Side-chain preferences of an antibody Fv modelled against a WGR domain-containing protein

An arginine stood out on the helical face of the target, a WGR domain-containing protein, with hydrophobic side chains to one side and glutamates to the other. The structures were computed rather than measured, so every effect on binding was a prediction.

The target sequence was: MSNIGFRPGVPASTEDDFEVLTSYRLKGYRRFFGRLRVVRKTDGKMLYPFEGAEDIGPFATQTEALAAAQIYGERIVEGDLANPEF

The starting Fv was: VH: QVQLQQSGPRLVRPSQTLSLTCAISGDSVNAAAFFWSWIRQSPSRGLEWLGRTYFVVKWFNDYAVSVKSRITVNPDTSRNQFTLQLNSVTPEDTALYYCARAAIILSRLSYYFDYWGQGTLVTVSS VL: QSALTQPASVSGSPGQSITISCTGTSSDVGKLRYVSWYQQHPDKAPKVLLYEDSWRPSGVSSRFSGSKSGNTASLTISGLQAEDQADYHCSSRALLFQWVFGGGTKLTVL

The predicted pose of the binder on its target:
């Protein structure tokens, strides 16, 4: 970002204005972690991961890890619709 | 199999706090992918979602706008239960209160209430 | 946030089919998302019949089916039986971490 450039910031209007990618990874015996990426398509801003984001996990099963990533992704999207981050 | 058992007083006086407990067996209150929810039912309003608690990276709470200023839903992992507190009640809070679990379906952001408590009829009256 | 609209009552005869509608609004606040349907007999807690508009959990009869078109979801009960007499509720998630139910439909089997 340049010192004199625009402030990027085209807020999303609907849930369809986000790309949410979820998966899981295994990192040890019965230690599954959710993987999550949330991008706002209106301006390309990456909402997740963010600086200091905690791991999504560990969970004992891949099902739990994937579900946690999906729930957290939904929360990030709805939070941004309510109060857009710029 | 999951069972939800409710407890709490059935009569509460106006301006007091309504407190209900939902004990969980067959699952853990901190299990991922589940929302632990309170829903009430009255003839005038039908089913009304009140709020939820759930754990993913941390504990989250969400509350219905209509009660947001008065409601608290808390998990208790040591007793494997969750509670409803509704402050400053009025006769309009008279209703049949249910706790319920909401489950997410994998690969979709879709949920439904798959287990319900038995219901507690709470009357708010002098 | 907007309530979901259901007819207050419907009726049918044993062996017939009936359909119960659930209509949201076209606005984001009232727009239907994945819809679930619940059956509630008198003095009992609701029990899920359908989720994701049309999917049945294990143990729910295939006589219950669902569809969604535009902003209206439908529950169809085929081969009506006396024990189908109950209240039926639709629900959907709403924006801002909210959840909504329809007003409910009383089904009478005549």
């Amino acid at each position: 970002m340049s010192n004199i450039g625009f402030r990027p910031g085209v807020p999303a209007s609907t849930e369809d204005d986000f790309e949410v990618l979820t998966s899981y990874r295994l990192k040890g015996y019965r230690r599954f972690f959710g993987r999550l990426r949330v991008v706002r398509k209106t301006d390309g801003k990456m909402l997740y991961p963010f600086e200091g984001a905690e791991d999504i996990g560990p969970f004992a099963t891949q099902t739990e890890a994937l579900a946690a990533a999906q729930i957290y992704g939904e929360r990030i999207v709805e939070g941004d619709l309510a109060n857009p981050e710029f | 199999q999951v069972q939800l058992q409710q407890s709490g007083p059935r009569l509460v006086r106006p301006s007091q706090t309504l407190s209900l407990t939902c004990a969980i067996s067959g699952d853990s209150v901190n299990a991922a992918a589940f929302f632990w929810s309170w829903i009430r039912q009255s003839p005038s309003r039908g089913l009304e979602w009140l709020g939820r608690t759930y754990f993913v990276v941390k504990w989250f709470n969400d509350y219905a706008v209509s009660v947001k200023s008065r409601i608290t839903v808390n998990p208790d992992t040591s007793r494997n239960q969750f509670t409803l507190q509704l402050n400053s009640v009025t006769p309009e809070d008279t209703a049949l209160y249910y706790c319920a679990r909401a489950a997410i379906i994998l690969s979709r952001l879709s949920y439904y209430f798959d287990y319900w408590g038995q219901g507690t009829l709470v009357t708010v009256s002098s | 946030q907007s309530a979901l609209t259901q007819p207050a009552s419907v009726s049918g005869s044993p062996g017939q089919s009936i359909t119960i509608s659930c209509t949201g609004t076209s606005s984001d606040v009232g727009k239907l998302r994945y819809v679930s349907w619940y059956q509630q007999h008198p003095d009992k807690a609701p029990k899920v019949l359908l989720y994701e508009d049309s999917w049945r959990p294990s143990g729910v009869s295939s006589r219950f089916s669902g569809s969604k078109s535009g902003n209206t979801a439908s529950l169809t009960i085929s081969g009506l039986q006396a024990e189908d007499q109950a209240d039926y509720h639709c629900s959907s998630r709403a924006l801002l971490f909210q959840w909504v139910f329809g007003g409910g439909t009383k089904l009478t089997v005549l």

Numbering ran sequentially along each chain. Binder residues are marked heavy or light, and unmarked residues belong to the target. Initially, heavy Y54 hydrogen-bonded to the arginine, R75, and heavy D62 formed a salt bridge with it. Each mutant was built from and compared with the template, the best design so far.

The first mutant combined heavy A33K, V56W and V57M. The alanine had grazed A67 and I71, while in CDR-H2 heavy V56 lay against A68, I71 and Y72, and heavy V57 against I56 and Y72. The substitutions badly hurt predicted binding. No reliable pose emerged, perhaps because larger side chains could not fit against the helix.

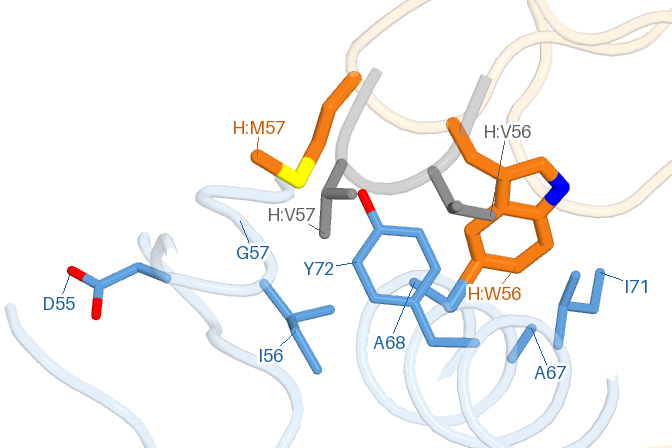
Heavy V56W and V57M are shown near I56, A68 and Y72, with old side chains gray, new ones orange and target residues blue. Dashes in these pictures mark polar contacts in a single prediction; the discussion ignores those that don't recur across predictions.

Heavy A31N changed a residue skimming E64, and light L96R one that touched A82 and made a backbone hydrogen bond to E78. Applied to the template, the pair was predicted to be detrimental. Those contacts persisted, but light F97 lost its backbone bond to E78; the cause of the decline remained unclear.

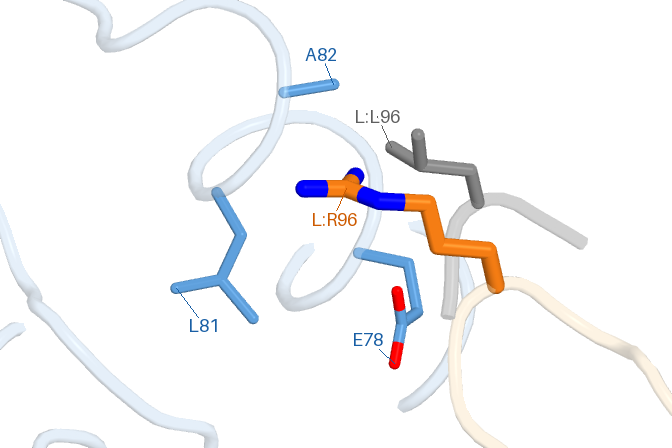
Light L96R is shown with E78, L81 and A82.

Heavy F35L and I105V shortened side chains that respectively rested on I71 and brushed Q70. In predicted binding this mutant was superior, and it became the template. The leucine only grazed I71, and heavy R52 no longer sat near the like charge of R75. The preceding mutant had shared that relief, so the contacts did not fully explain the gain.

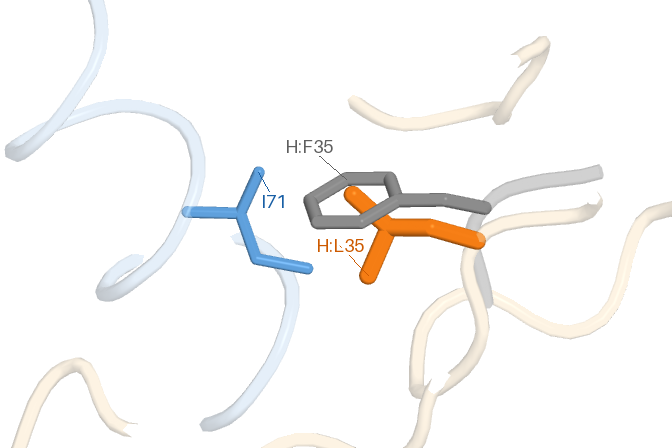
Heavy F35L is shown beside I71.

Heavy A31N, at the edge of E64, returned with light D28S and F97M. The aspartate had lacked a steady partner, and the CDR-L3 phenylalanine had covered R75 and E78. Computed binding was stronger, and all three were carried forward. The methionine also reached E74, while backbone hydrogen bonds linked heavy A32 to E64 and heavy V105 to Q70, suggesting better seating along the helix.

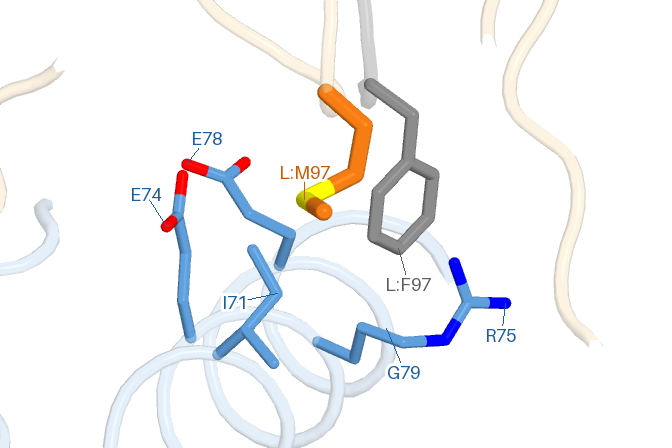
Light F97M is shown with E74, R75 and E78.

Light L96R and M97Y replaced the residues lying over A82 and over E74, R75 and E78. When they were introduced, predicted binding held steady, and the template was kept. The tyrosine hydrogen-bonded to the backbone of R75 and G79 but left E74, possibly an even exchange.

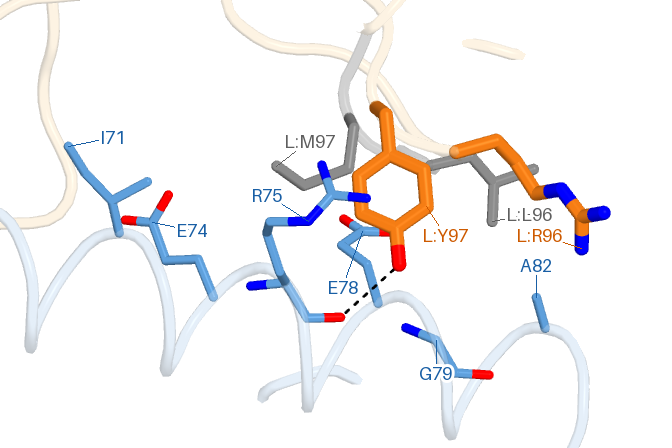
Light M97Y and L96R are shown near R75, E78, G79 and A82.

Next came heavy R52Q, V57I and Y111R. The arginine had grazed I71, the valine had met I56 and Y72, and the tyrosine had touched I71 and hydrogen-bonded to E74. Modelled binding was essentially unchanged. The glutamine made no steady contact, the isoleucine kept both partners, and heavy R111 formed a salt bridge with E74 that plausibly replaced the hydrogen bond.

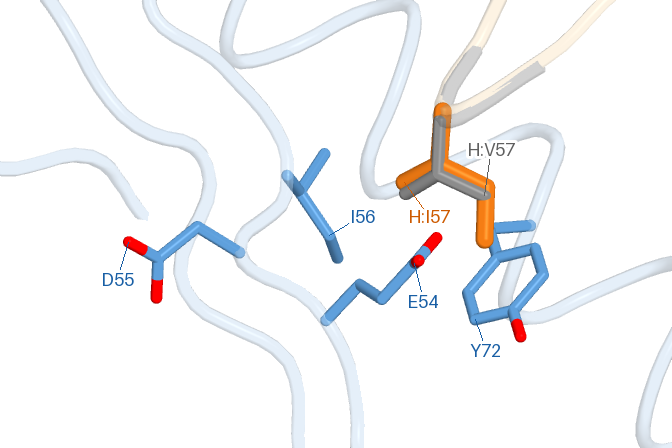
Heavy V57I is shown with I56 and Y72.

Heavy A33N and V56K accompanied light M97N. The original residues had, respectively, skirted T63, E64 and A67, rested on A68 and Y72, and spanned E74, R75 and E78. The set was predicted to be severely detrimental. The Fv could not be placed reliably, perhaps because polar groups are costly to bury where nonpolar ones had sat.

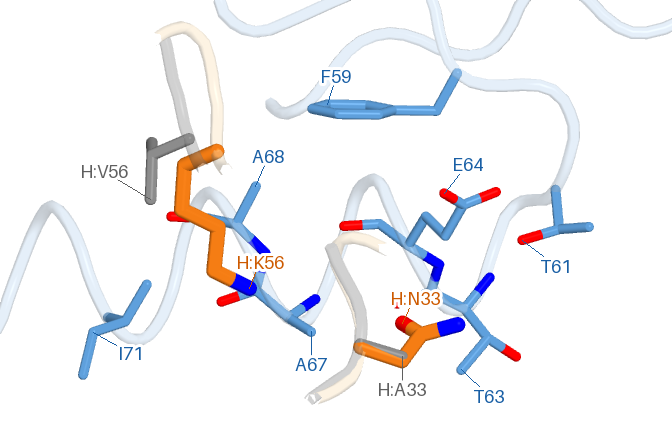
Heavy V56K and A33N are overlaid on the earlier design's pose near E64, A67 and A68.

Heavy V56F altered the same contact with A68 and Y72, alongside heavy R108L at the fringe of Q70. In computed binding, the mutant was far inferior. It gave no dependable pose, suggesting that hydrophobicity alone was insufficient at heavy position 56 and that size mattered.

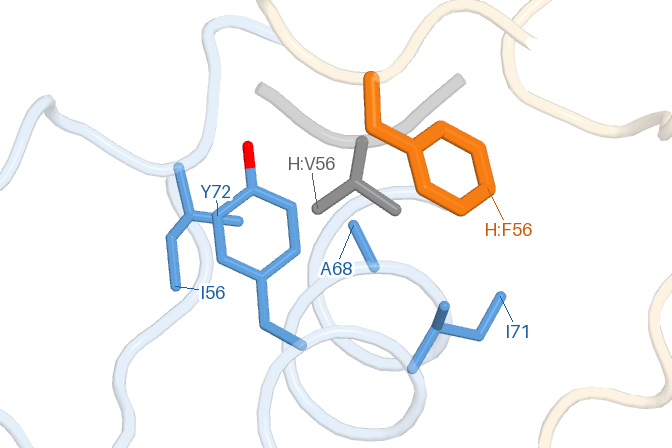
Heavy V56F is shown among I56, A68, I71 and Y72.

Heavy S107G changed a residue with a backbone bond to Q70, while light M97F reverted the methionine over E74, R75 and E78. This variant's predicted binding matched the template's. The phenylalanine gave up E74, and the glycine kept the Q70 bond, which apparently needed no serine side chain.

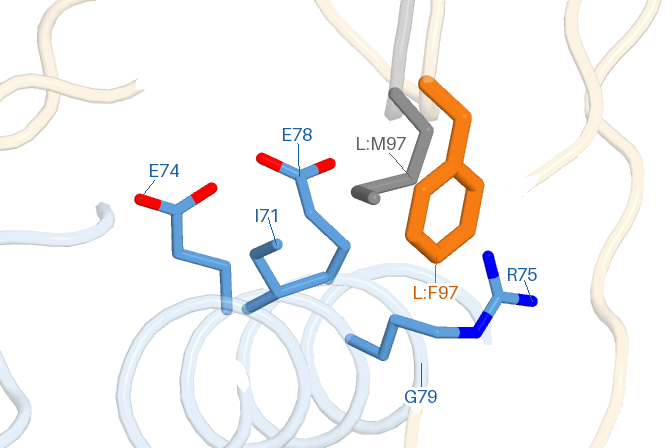
Light M97F is shown with E74, R75 and E78.

Heavy A32S and L106F were joined by light M97R. The alanine had contacted F59 and E64, the leucine T63, L66 and A67, and the methionine E74, R75 and E78. On their introduction, modelled binding declined sharply. The serine lost F59, whereas the phenylalanine retained its partners. Light R97 paired with E78 but approached R75, so repulsion may have compounded the lost packing.

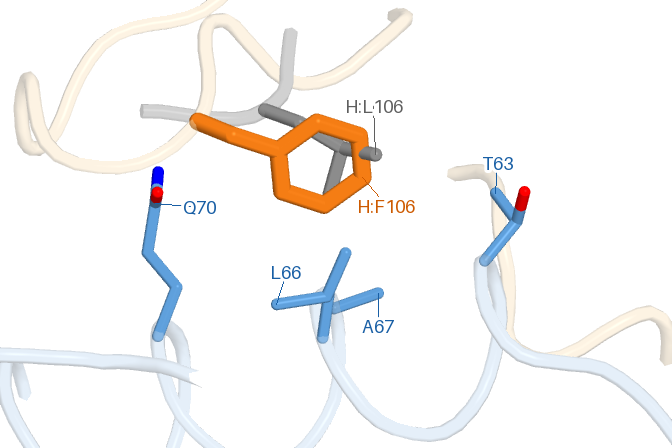
Heavy L106F is shown against T63, L66 and A67.

Heavy F60R and L106I were considered next, replacing a ring on Y72 and R75 and the leucine on T63, L66 and A67. They made little difference to predicted binding. The arginine left Y72 and brought positive charge near R75, and the isoleucine lost T63; the contacts did not explain this tolerance.

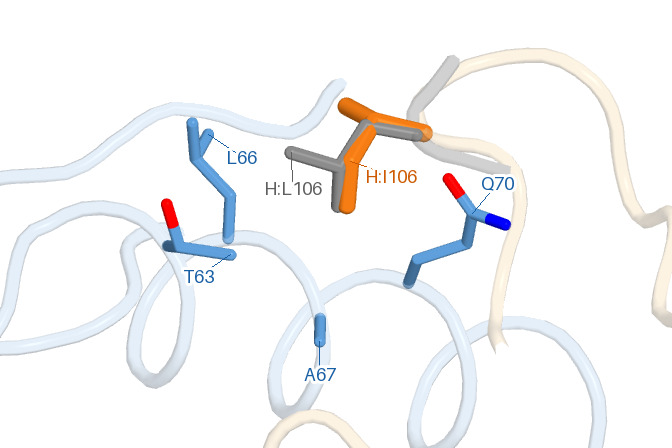
Heavy L106I is shown against T63, L66 and A67.

Heavy A33V enlarged the alanine bordering T63, E64 and A67, and light R93Y replaced an arginine salt-bridged to E15, E74 and E78. Together they were predicted to be detrimental. The valine packed more closely, but the tyrosine kept only a contact with E74, probably leaving the acidic cluster poorly compensated.

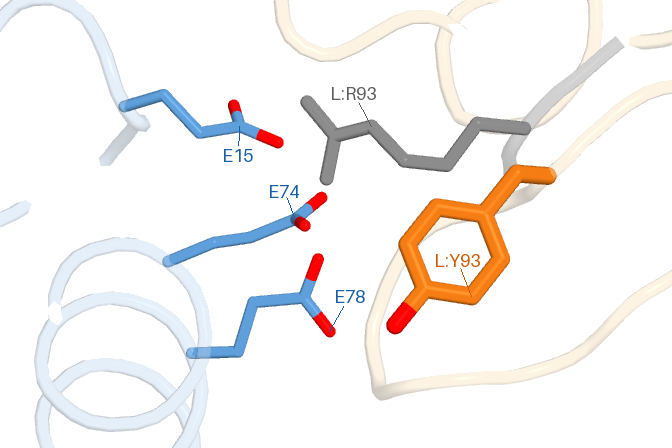
Light R93Y is shown with E15, E74 and E78.

Light R93M changed that arginine again, together with heavy Y54D and S107Y. The original tyrosine had engaged I71 and R75, and the serine Q70. In expected binding, the mutant was far inferior. No credible pose was found, plausibly because both aromatic packing and salt bridges had been removed.

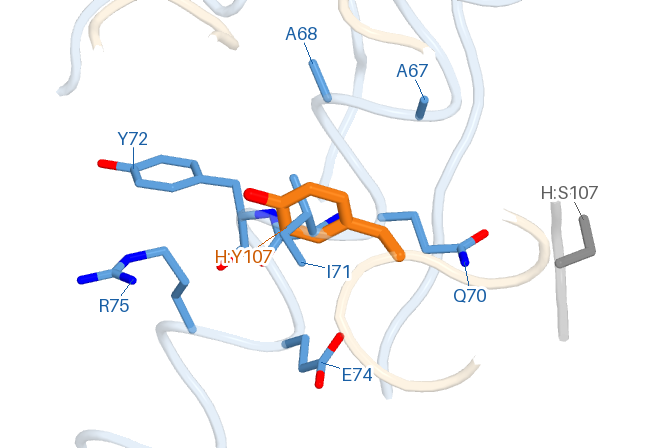
Heavy S107Y is overlaid on the earlier design's pose near Q70, I71 and E74.

Heavy S110P and Y111W were combined with light R33L. The serine had brushed Q70, the tyrosine had engaged I71 and E74, and the arginine had paired with E15. This variant's computed binding was much weaker. The tryptophan kept only I71, the leucine could form no salt bridge, and heavy V105 and S107 lost their bonds to Q70, possibly because proline reshaped CDR-H3.

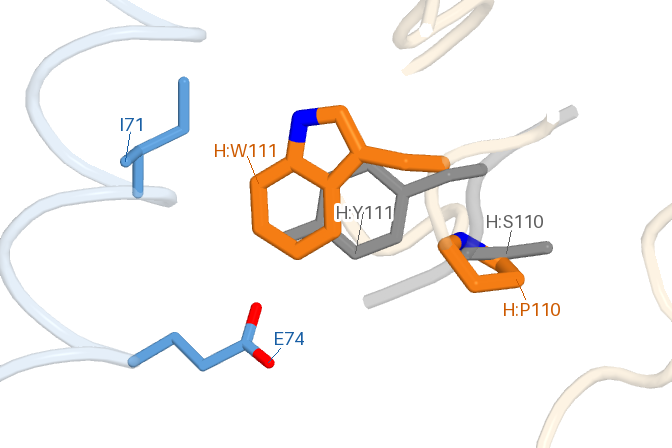
Heavy Y111W and S110P are shown with I71 and E74.

Heavy F60L replaced the ring on Y72 and R75, while light L95S and L96G removed leucines that respectively grazed E78 and rested on A82. When they were introduced, predicted binding improved, and the mutant became the template. Heavy L60 kept both partners, and light G96 left A82 but retained its backbone bond to E78. Heavy N61 gained a backbone bond to R75, light K31 a salt bridge with D16, and light M97 contact with I71. Smaller side chains may have let the loops settle closer.

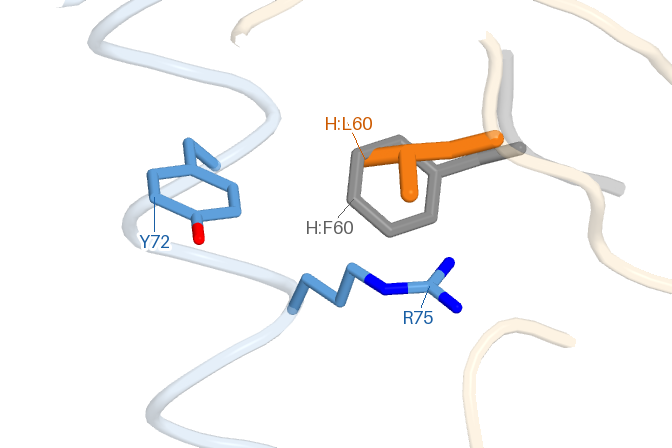
Heavy F60L is shown with Y72 and R75.

Heavy S107G and R108S altered residues with backbone bonds to Q70, and light W55K one without steady target contact. Applied together, they were predicted to be neutral and were not retained. Both bonds survived, presumably being independent of side chain, and the lysine found no partner.

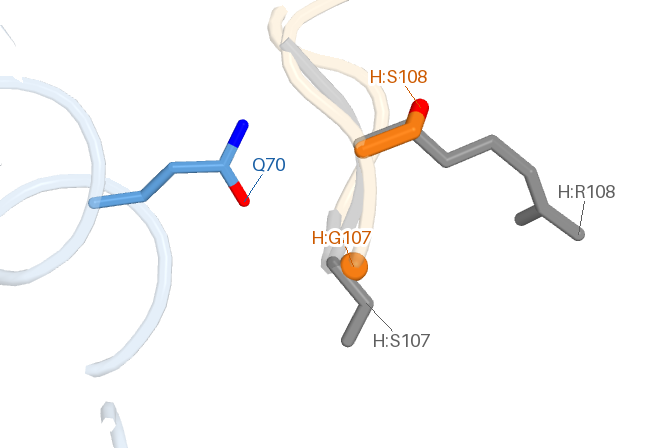
Heavy S107G and R108S are shown beside Q70.

Heavy V56L, L60D and Y111R changed the residues on A68 and Y72, on Y72 and R75, and on I71 and E74. In modelled binding, the mutant was far inferior. The leucine added I71 and the arginine paired with E74, but the aspartate left Y72, and heavy V57 lost I56 and Y72. Since heavy Y111R had been tolerated earlier, disturbed CDR-H2 packing seemed the likelier cause.

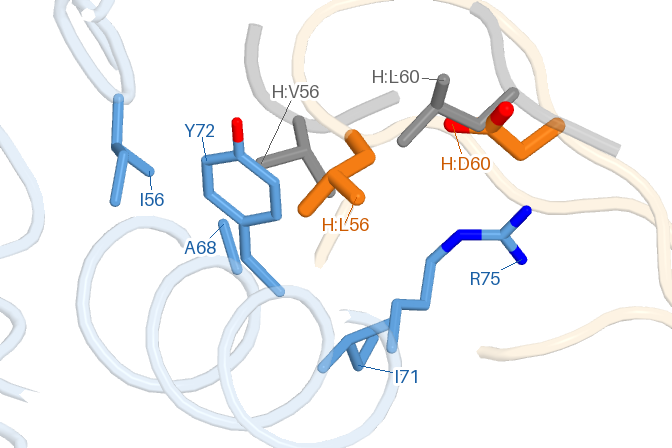
Heavy V56L and L60D are shown near A68, Y72 and R75.

Heavy A33M lengthened the alanine beside T63, E64 and A67, and light M97Y replaced the methionine across I71, E74, R75 and E78. This variant's predicted binding was weaker. Heavy M33 pressed on T63 and E64, while the tyrosine traded I71 and E74 for bonds to the backbone of R75 and G79. That tyrosine had appeared in a neutral mutant, so crowding at heavy position 33 was a plausible cause.

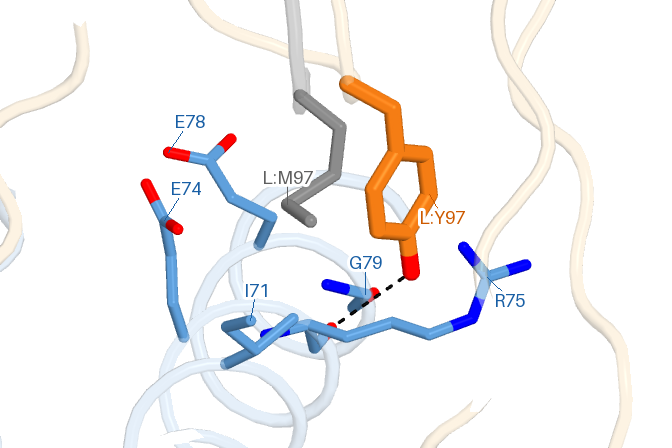
Light M97Y is shown with I71, E74, R75, E78 and G79.

The best design carried heavy A31N, F35L, F60L and I105V with light D28S, L95S, L96G and F97M, and was predicted to bind far better than the starting Fv. Its sequence was: VH: QVQLQQSGPRLVRPSQTLSLTCAISGDSVNNAAFLWSWIRQSPSRGLEWLGRTYFVVKWLNDYAVSVKSRITVNPDTSRNQFTLQLNSVTPEDTALYYCARAAIVLSRLSYYFDYWGQGTLVTVSS VL: QSALTQPASVSGSPGQSITISCTGTSSSVGKLRYVSWYQQHPDKAPKVLLYEDSWRPSGVSSRFSGSKSGNTASLTISGLQAEDQADYHCSSRASGMQWVFGGGTKLTVL

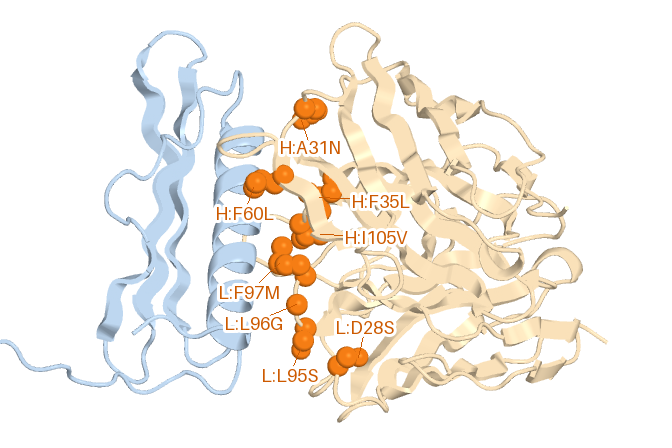
The final complex is shown with the target pale blue, the binder pale orange and the substituted side chains as orange spheres.

Because substitutions were always grouped, preferences at single positions remained inferences. On the hydrophobic surface around I71 and Y72, the predictions favored compact nonpolar residues: valine at heavy 56, valine or isoleucine at heavy 57, and leucine at heavy 35 and 60. Heavy Y54 and D62 supplied polar partners for R75. The acidic patch favored positive charge at light 31, 33 and 93, with tyrosine or arginine at heavy 111 to engage E74. CDR-H3 held Q70 through its backbone and accepted leucine or isoleucine at heavy 106, while CDR-L3 did best with small residues at light 95 and 96 and methionine or a comparable aromatic residue at light 97. The predictions disfavored mutants that enlarged heavy A33 or V56, placed arginine or asparagine at light 97, or removed the light-chain arginines facing the target's glutamates.